The target is the asymmetrical bis(5'-nucleosyl)-tetraphosphatase of Chlamydiia, an enzyme that cleaves dinucleoside tetraphosphates.

Target sequence: MAQKELCYGIIPLRKSNHAWEVFLVQLHAGHWGFPKGHPDKGESPEETAQRELAEETGFTVERLIRDEPISEHYDYVKDATERHKTVSYFIAEVTGDFVKQKAELADGKWVDLKEAEKLVTFDEAKGLCKELCRII

The site brings together three parts of the target: a loop and strand at H28 to H31, the strands and turn from Y74 to H84, and a loop running into a helix from T121 to K130.

We start from a 65-residue minibinder: ELYTKRFAKSKKEAKEILKELAKDDPVVLKLAIRILNRQNAEYFTVIFGPDDGNEVHVSPTDPNV

Its second helix lies against target D75 to E82, its third strand pairs with target V77, and its second and third strands cover target F122. Every structure here is a computer prediction, and every effect on binding is judged from those models, without measurement. Each step makes substitutions in the binder and is compared with the reference, the best design so far.

Q: What happens with Y3F and D52Y in the binder's loops, together with V27I in its second helix?

A: The predicted effect is positive, and this design becomes the reference. F3 rests on target A29 as the tyrosine did, and I27, like the valine, only grazes target A80. Y52 brushes target K78, where the aspartate had no lasting partner. Nearby, binder E55 now leans on K78, and G53 takes over from N54 the backbone hydrogen bond to target D79. The three substitutions share the credit.

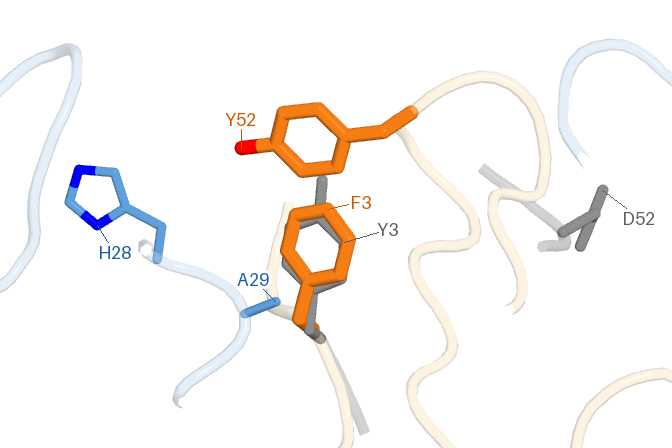
Y3F and D52Y beside target H28 and A29, with old side chains in gray, new ones in orange and target residues in blue. In every panel, a dashed line is a polar contact in that particular model; only those that persist from model to model count as bonds in the text.

Q: What does E1Q do at the binder's N-terminus?

A: Predicted binding is essentially unchanged, so the reference stays. Neither side chain holds a contact with the target, which probably explains why removing the charge matters so little.

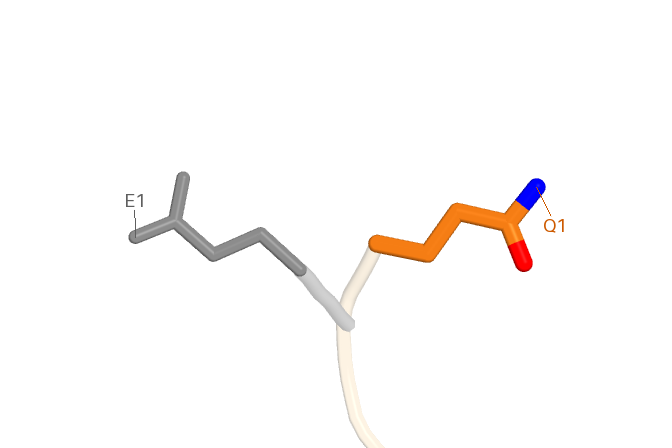
E1Q, with no target residue close enough to draw.

Q: How about A32I in the second helix, with T61L and D62Q in the tail?

A: These are predicted to weaken binding greatly. I32 presses on target V77, which alanine hardly reached, and L61 settles against target D123, but Q62 loses the backbone hydrogen bond to D123. The binder shifts, taking its T45 off target F122 and its I47 off target A29 and H31. Added bulk may displace it, though no single substitution can be blamed.

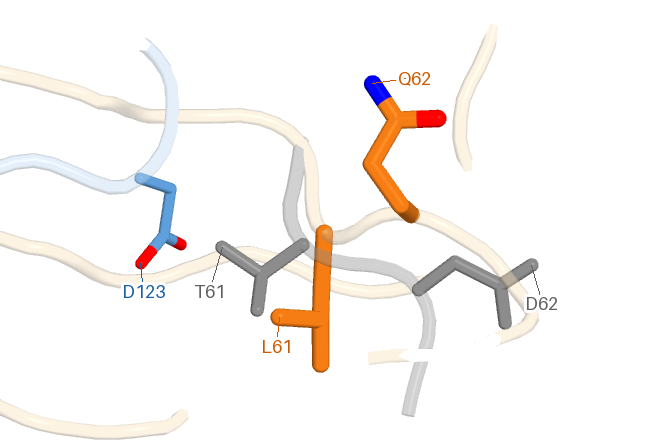
T61L and D62Q near target D123, with the old binder laid onto the new pose.

Q: What follows from adding a hydroxyl in the second strand, with F48Y?

A: The predicted effect is negative. Neither ring makes a steady contact with the target, so the interface contacts offer no explanation.

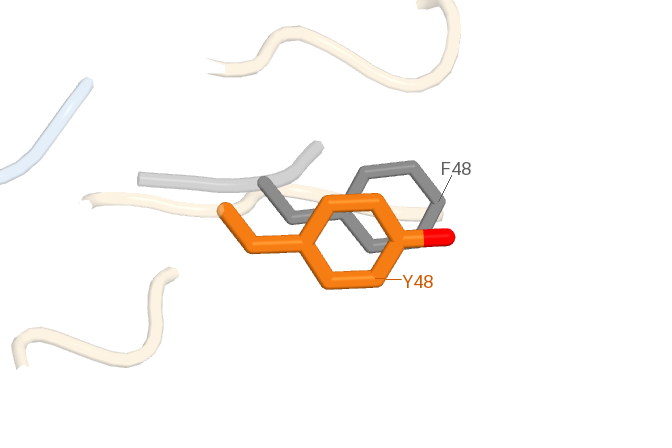
F48Y, with no target residue near enough to show.

Q: Suppose we combine I35V in the second helix with E55I and V56L in the third strand?

A: Binding is predicted to weaken sharply, and the binder can no longer be placed reliably. In the reference, I35 sits on target D75, Y76 and E82, E55 forms a salt bridge with target K78, and V56 pairs its backbone with target V77. Changing all three disturbs both the helix and the strand facing this region, so the cause stays open.

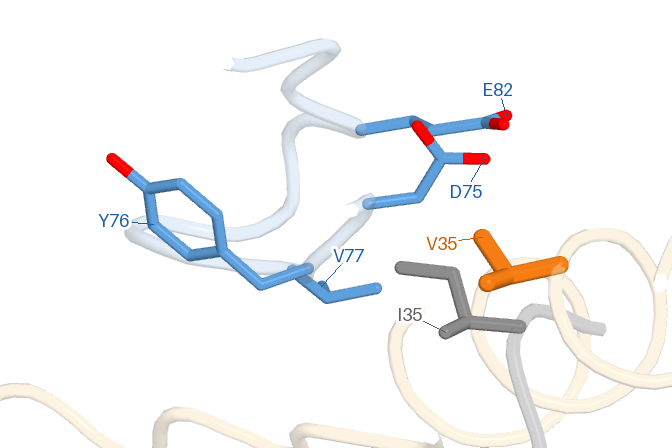
I35V with target D75, Y76, V77 and E82.

Q: And F3Q, together with V28A and A32S in the second helix?

A: The predicted effect is strongly negative. Q3 gives up the ring's contact with target A29. A28 only skims target V77, where valine fitted against it, and S32 stays as marginal there as alanine. Binder E55 also leaves target K78. Losing nonpolar surface in two places is a plausible cause.

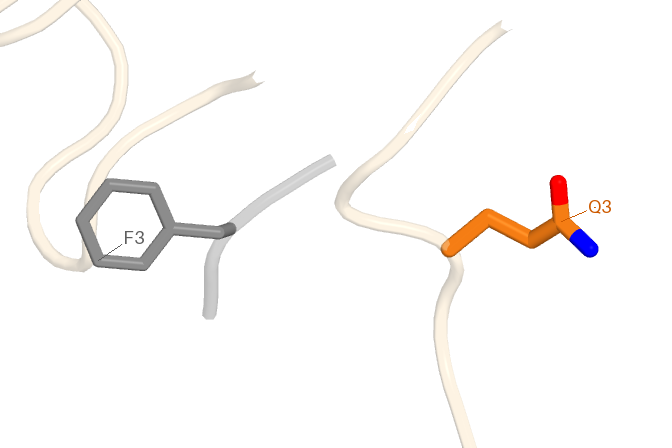
F3Q, with the old binder laid onto the new pose and no target residue within drawing range.

Q: What does V28L do on its own?

A: This one extra carbon is predicted to weaken binding greatly. Leucine still lies on target V77, but the backbone hydrogen bond to target D79 moves from binder G53 to N54, and binder E55 loses its salt bridge with target K78. The longer side chain may fit poorly and nudge the neighboring loop.

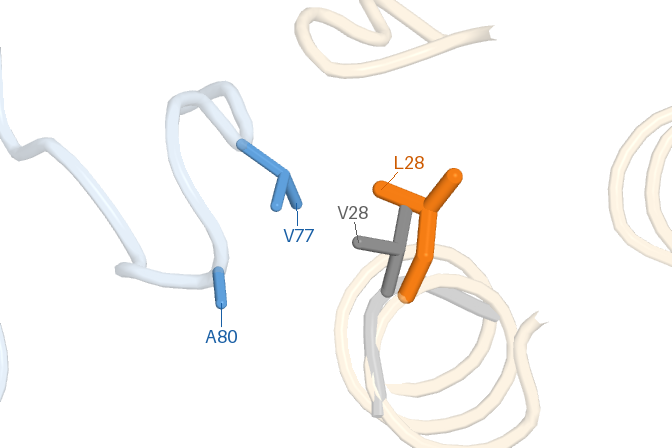
V28L next to target V77 and A80.

Q: What if the binder's ring at position 3 becomes aliphatic, with F3L?

A: The predicted effect is negative, and large. L3 still reaches target A29, and the only contact lost is a distant one, between binder V65 and target K126. That explains little, but it suggests that hydrophobicity alone cannot replace a flat ring here.

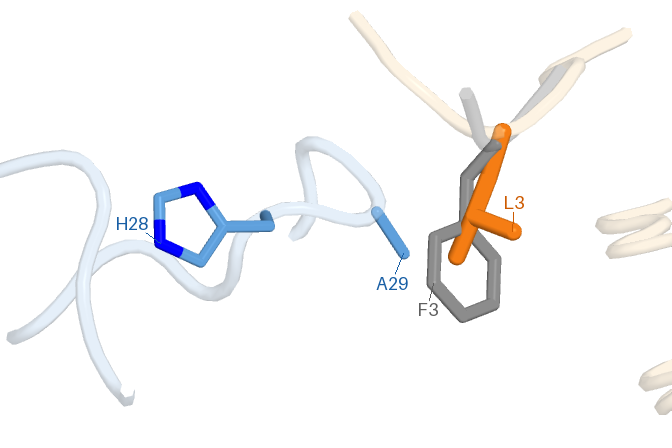
F3L beside target H28 and A29.

Q: How does the binder respond to L31G and R34Q in the second helix, plus I47V in the second strand?

A: Together they are predicted to weaken binding severely, and no dependable complex emerges. Previously L31 covered target V77 and T81, R34 paired its charge with target E82, and I47 lay across target A29, H31 and F122. All three side chains shrink, and glycine also tends to destabilize helices, so several causes are possible.

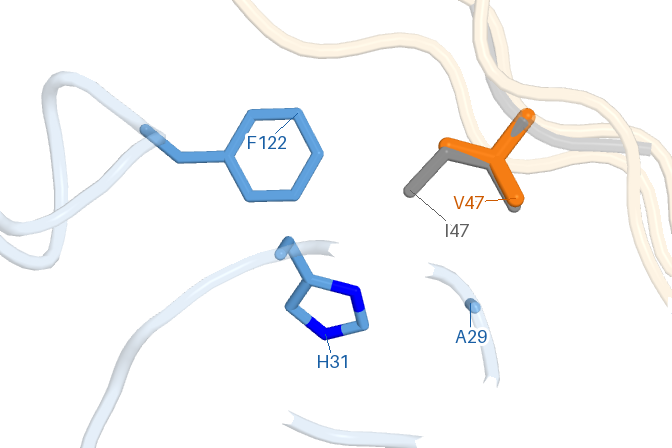
I47V with target A29, H31 and F122, the variant laid onto the earlier design's pose.

Q: What comes of G49F, in the second strand?

A: It is predicted to strengthen binding, and the design becomes the new reference. Glycine had no steady contact, whereas the ring lies against target A29, H31 and F122, replacing binder I47 on the first two. Binder L2 gains a backbone hydrogen bond with A29, and F3 extends onto target G30. The phenylalanine appears to fill a space among the target's rings while helping the N-terminus settle.

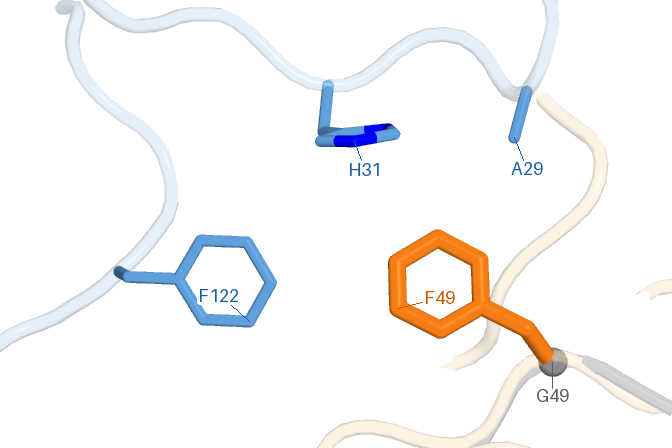
G49F against target A29, H31 and F122, with the old binder laid onto the new pose.

Q: Where do I27V, F49Y and E55Q take us?

A: The predicted effect is strongly negative. V27 keeps the contact with target A80. Y49 stays on target A29 and F122 but hydrogen-bonds to target H31 instead of packing against it. Q55 remains on target Y76 and K78 without the salt bridge. The new hydroxyl or the missing charge could be responsible, and this step cannot separate them.

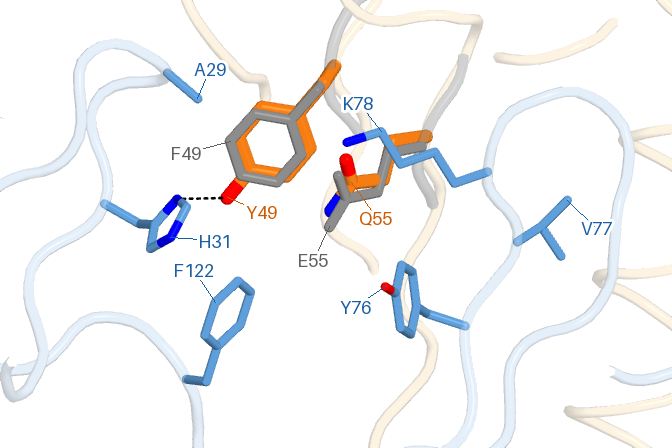
F49Y and E55Q among target A29, H31, Y76, V77, K78 and F122.

Q: What about A32D in the helix, Y52K in the loop and E55S in the strand?

A: Predicted binding weakens greatly, with no trustworthy placement of the binder. In the reference, A32 sits at the edge of target V77, Y52 now rests on target A29, and E55 engages target Y76 and K78. Putting charges beside two nonpolar residues while removing a salt bridge may all contribute.

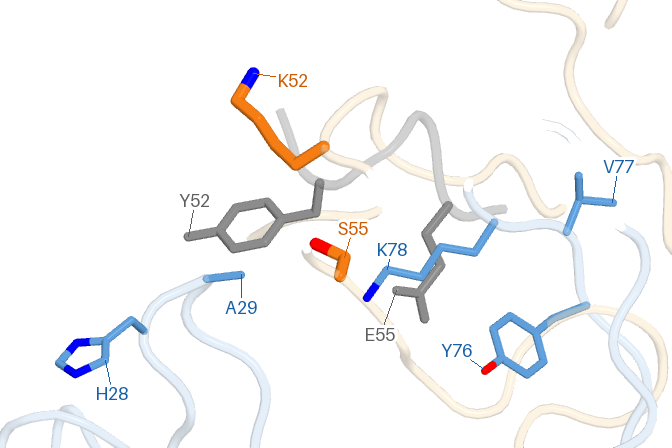
E55S and Y52K near target H28, A29, Y76, V77 and K78, the variant laid onto the earlier design's pose.

Q: What is the effect of G53R, in the loop before the third strand?

A: The predicted effect is neutral, and the reference stands. Arginine swaps glycine's backbone hydrogen bond with target D79 for a salt bridge to the same residue, while binder E55 loses its bridge to target K78. Gains and losses may cancel, and that second bridge seems dispensable here.

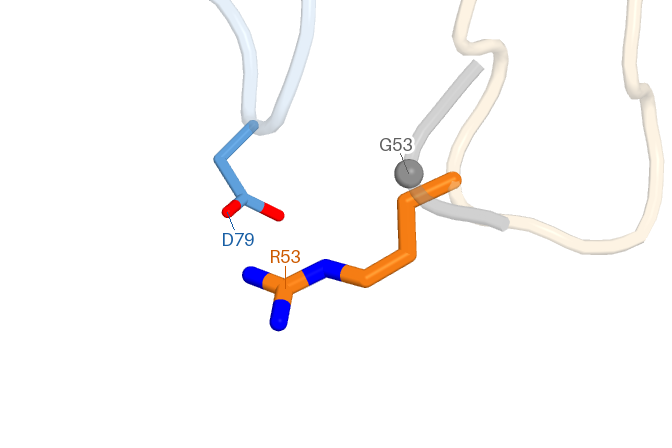
G53R beside target D79.

Q: Now take E1Y, I35M and Y52T together. How do they fare?

A: They are predicted to weaken binding. Y1 gains a firmer contact with target G30, but T52 leaves target A29 and only just reaches target K78. M35 keeps target D75 and Y76 while trading E82 for V77, and binder R34 loses its salt bridge with E82. The loss could stem from the helix's altered seating or from the missing ring at 52.

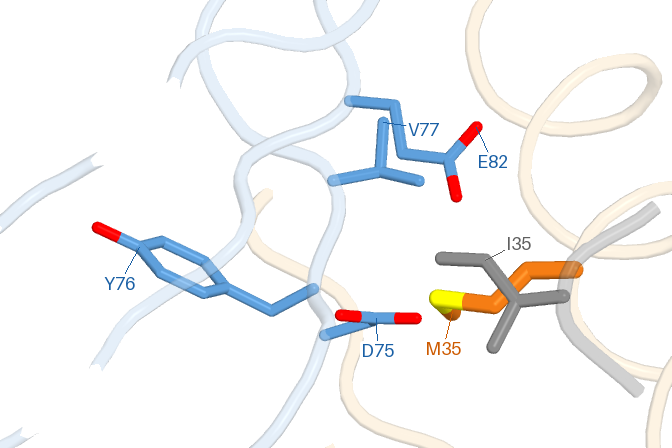
I35M with target D75, Y76, V77 and E82.

Q: What happens when F3Y and I27V restore two starting residues, alongside N54D in the loop?

A: There is no appreciable predicted change, and none is kept. Y3 meets target A29, G30, H31 and T121 just as phenylalanine does, so either ring seems to serve. V27 loosens on target A80, and D54, like asparagine, is only on the fringe of target V77.

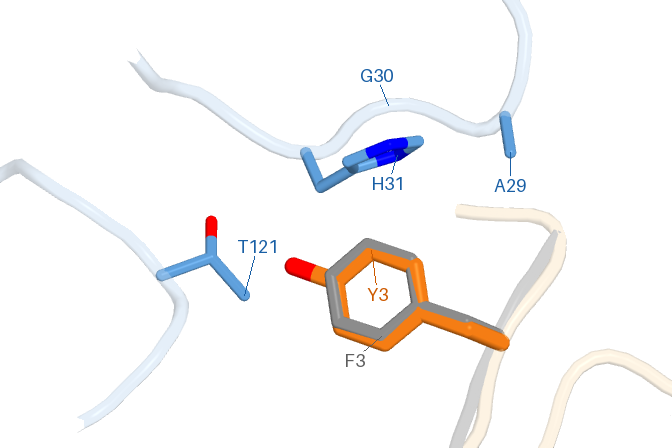
F3Y against target A29, G30, H31 and T121.

Q: And K5Q in the first strand, with L31A in the helix and V56L in the third strand?

A: Predicted binding stays about level, so the reference holds. Q5 loses a hydrogen bond to the backbone of target T121 but removes a positive charge near target K126. A31 keeps target V77 and releases A80 and T81, with binder V28 picking up A80. L56 no longer packs on V77 but preserves their backbone pairing. These positions tolerate change, at least in this combination.

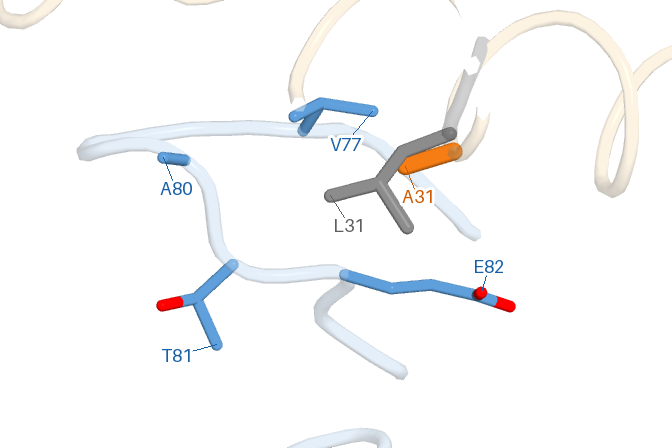
L31A near target V77, A80, T81 and E82.

Q: What does F3S do by itself?

A: It is predicted to weaken binding greatly. Of the ring's four target partners, serine retains only A29. Binder L2 and K5 lose their hydrogen bonds to target A29 and T121, while binder T45 and I47 regain earlier contacts. The ring probably anchors the whole N-terminal segment.

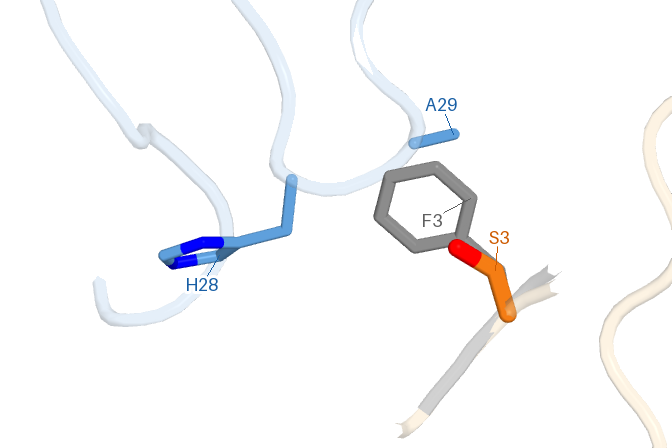
F3S near target H28 and A29, with the old binder laid onto the new pose.

Q: How does I35R play out in the second helix?

A: The predicted effect is heavily negative. R35 forms a salt bridge with target D75, but binder R38 loses its own bridge to that residue, and isoleucine's packing on target Y76 and E82 disappears. The arginine seems merely to take its neighbor's partner, at the cost of a close nonpolar fit.

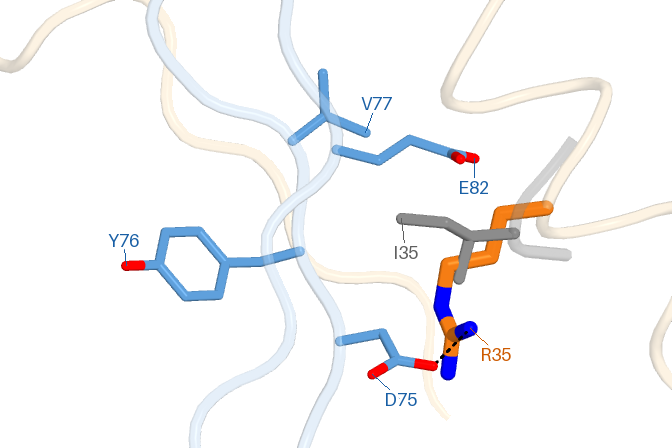
I35R with target D75, Y76, V77 and E82.

Q: What do we get from F3Y, I27V and Y52F?

A: Predicted binding is much the same, and the reference remains. Y3 keeps all four target partners, V27 lies on target A80, and F52 rests on target A29 as tyrosine did. The hydroxyl appears optional on both rings.

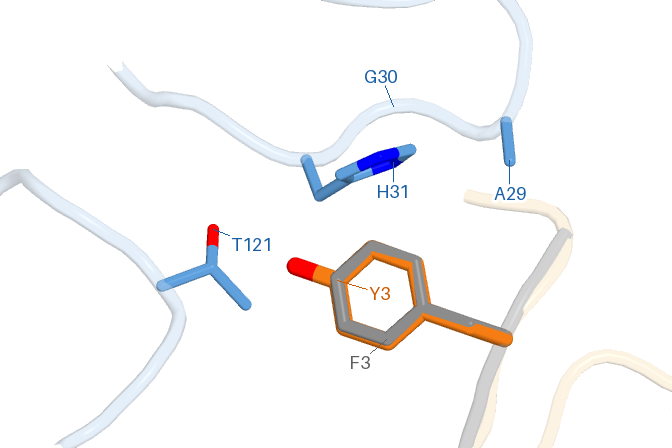
F3Y beside target A29, G30, H31 and T121.

The best design overall carries Y3F, V27I, D52Y and G49F. Its modelled interface is confident, and it is predicted to bind far more strongly than the start.

Final sequence: ELFTKRFAKSKKEAKEILKELAKDDPIVLKLAIRILNRQNAEYFTVIFFPDYGNEVHVSPTDPNV

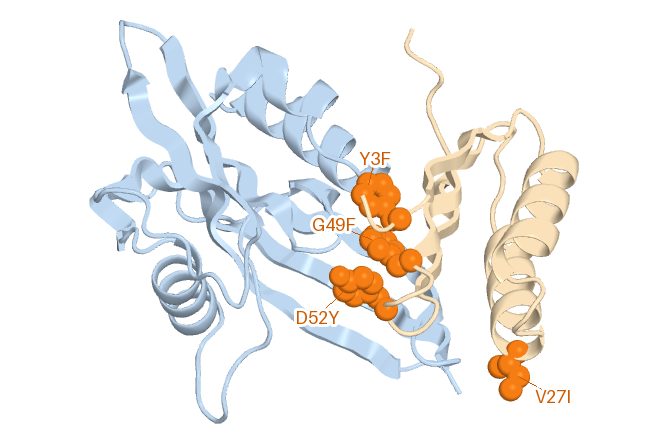
The final complex, with the target in pale blue, the binder in pale orange and side chains that differ from the start as orange spheres.

What, then, does this target want? The predictions favor aromatic rings around target A29, H31, T121 and F122. Binder position 3 takes phenylalanine or tyrosine, but not leucine or serine. Phenylalanine at 49 gives the one gain traced to a single substitution, and either ring appears acceptable at 52.

Along target D75 to E82, the predictions favor compact, branched nonpolar side chains on the binder's helix, with valine at 28 and isoleucine at 35. Binder R34 and R38 supply positive charges for the target's acids, while the backbones of binder G53 and V56 bond to target D79 and V77. Alanine at 32 and glutamate at 55 are the cautious choices, although their replacements are tested only in combinations. Binder positions 1, 27 and 53 allow more freedom.

The models argue against lengthening residue 28, trading the packing of residue 35 for a charge, and adding a hydroxyl at 48, and they leave doubt over one at 49. At this site, a new salt bridge or hydrogen bond is no reason to expect stronger binding if it displaces a side chain that already fits.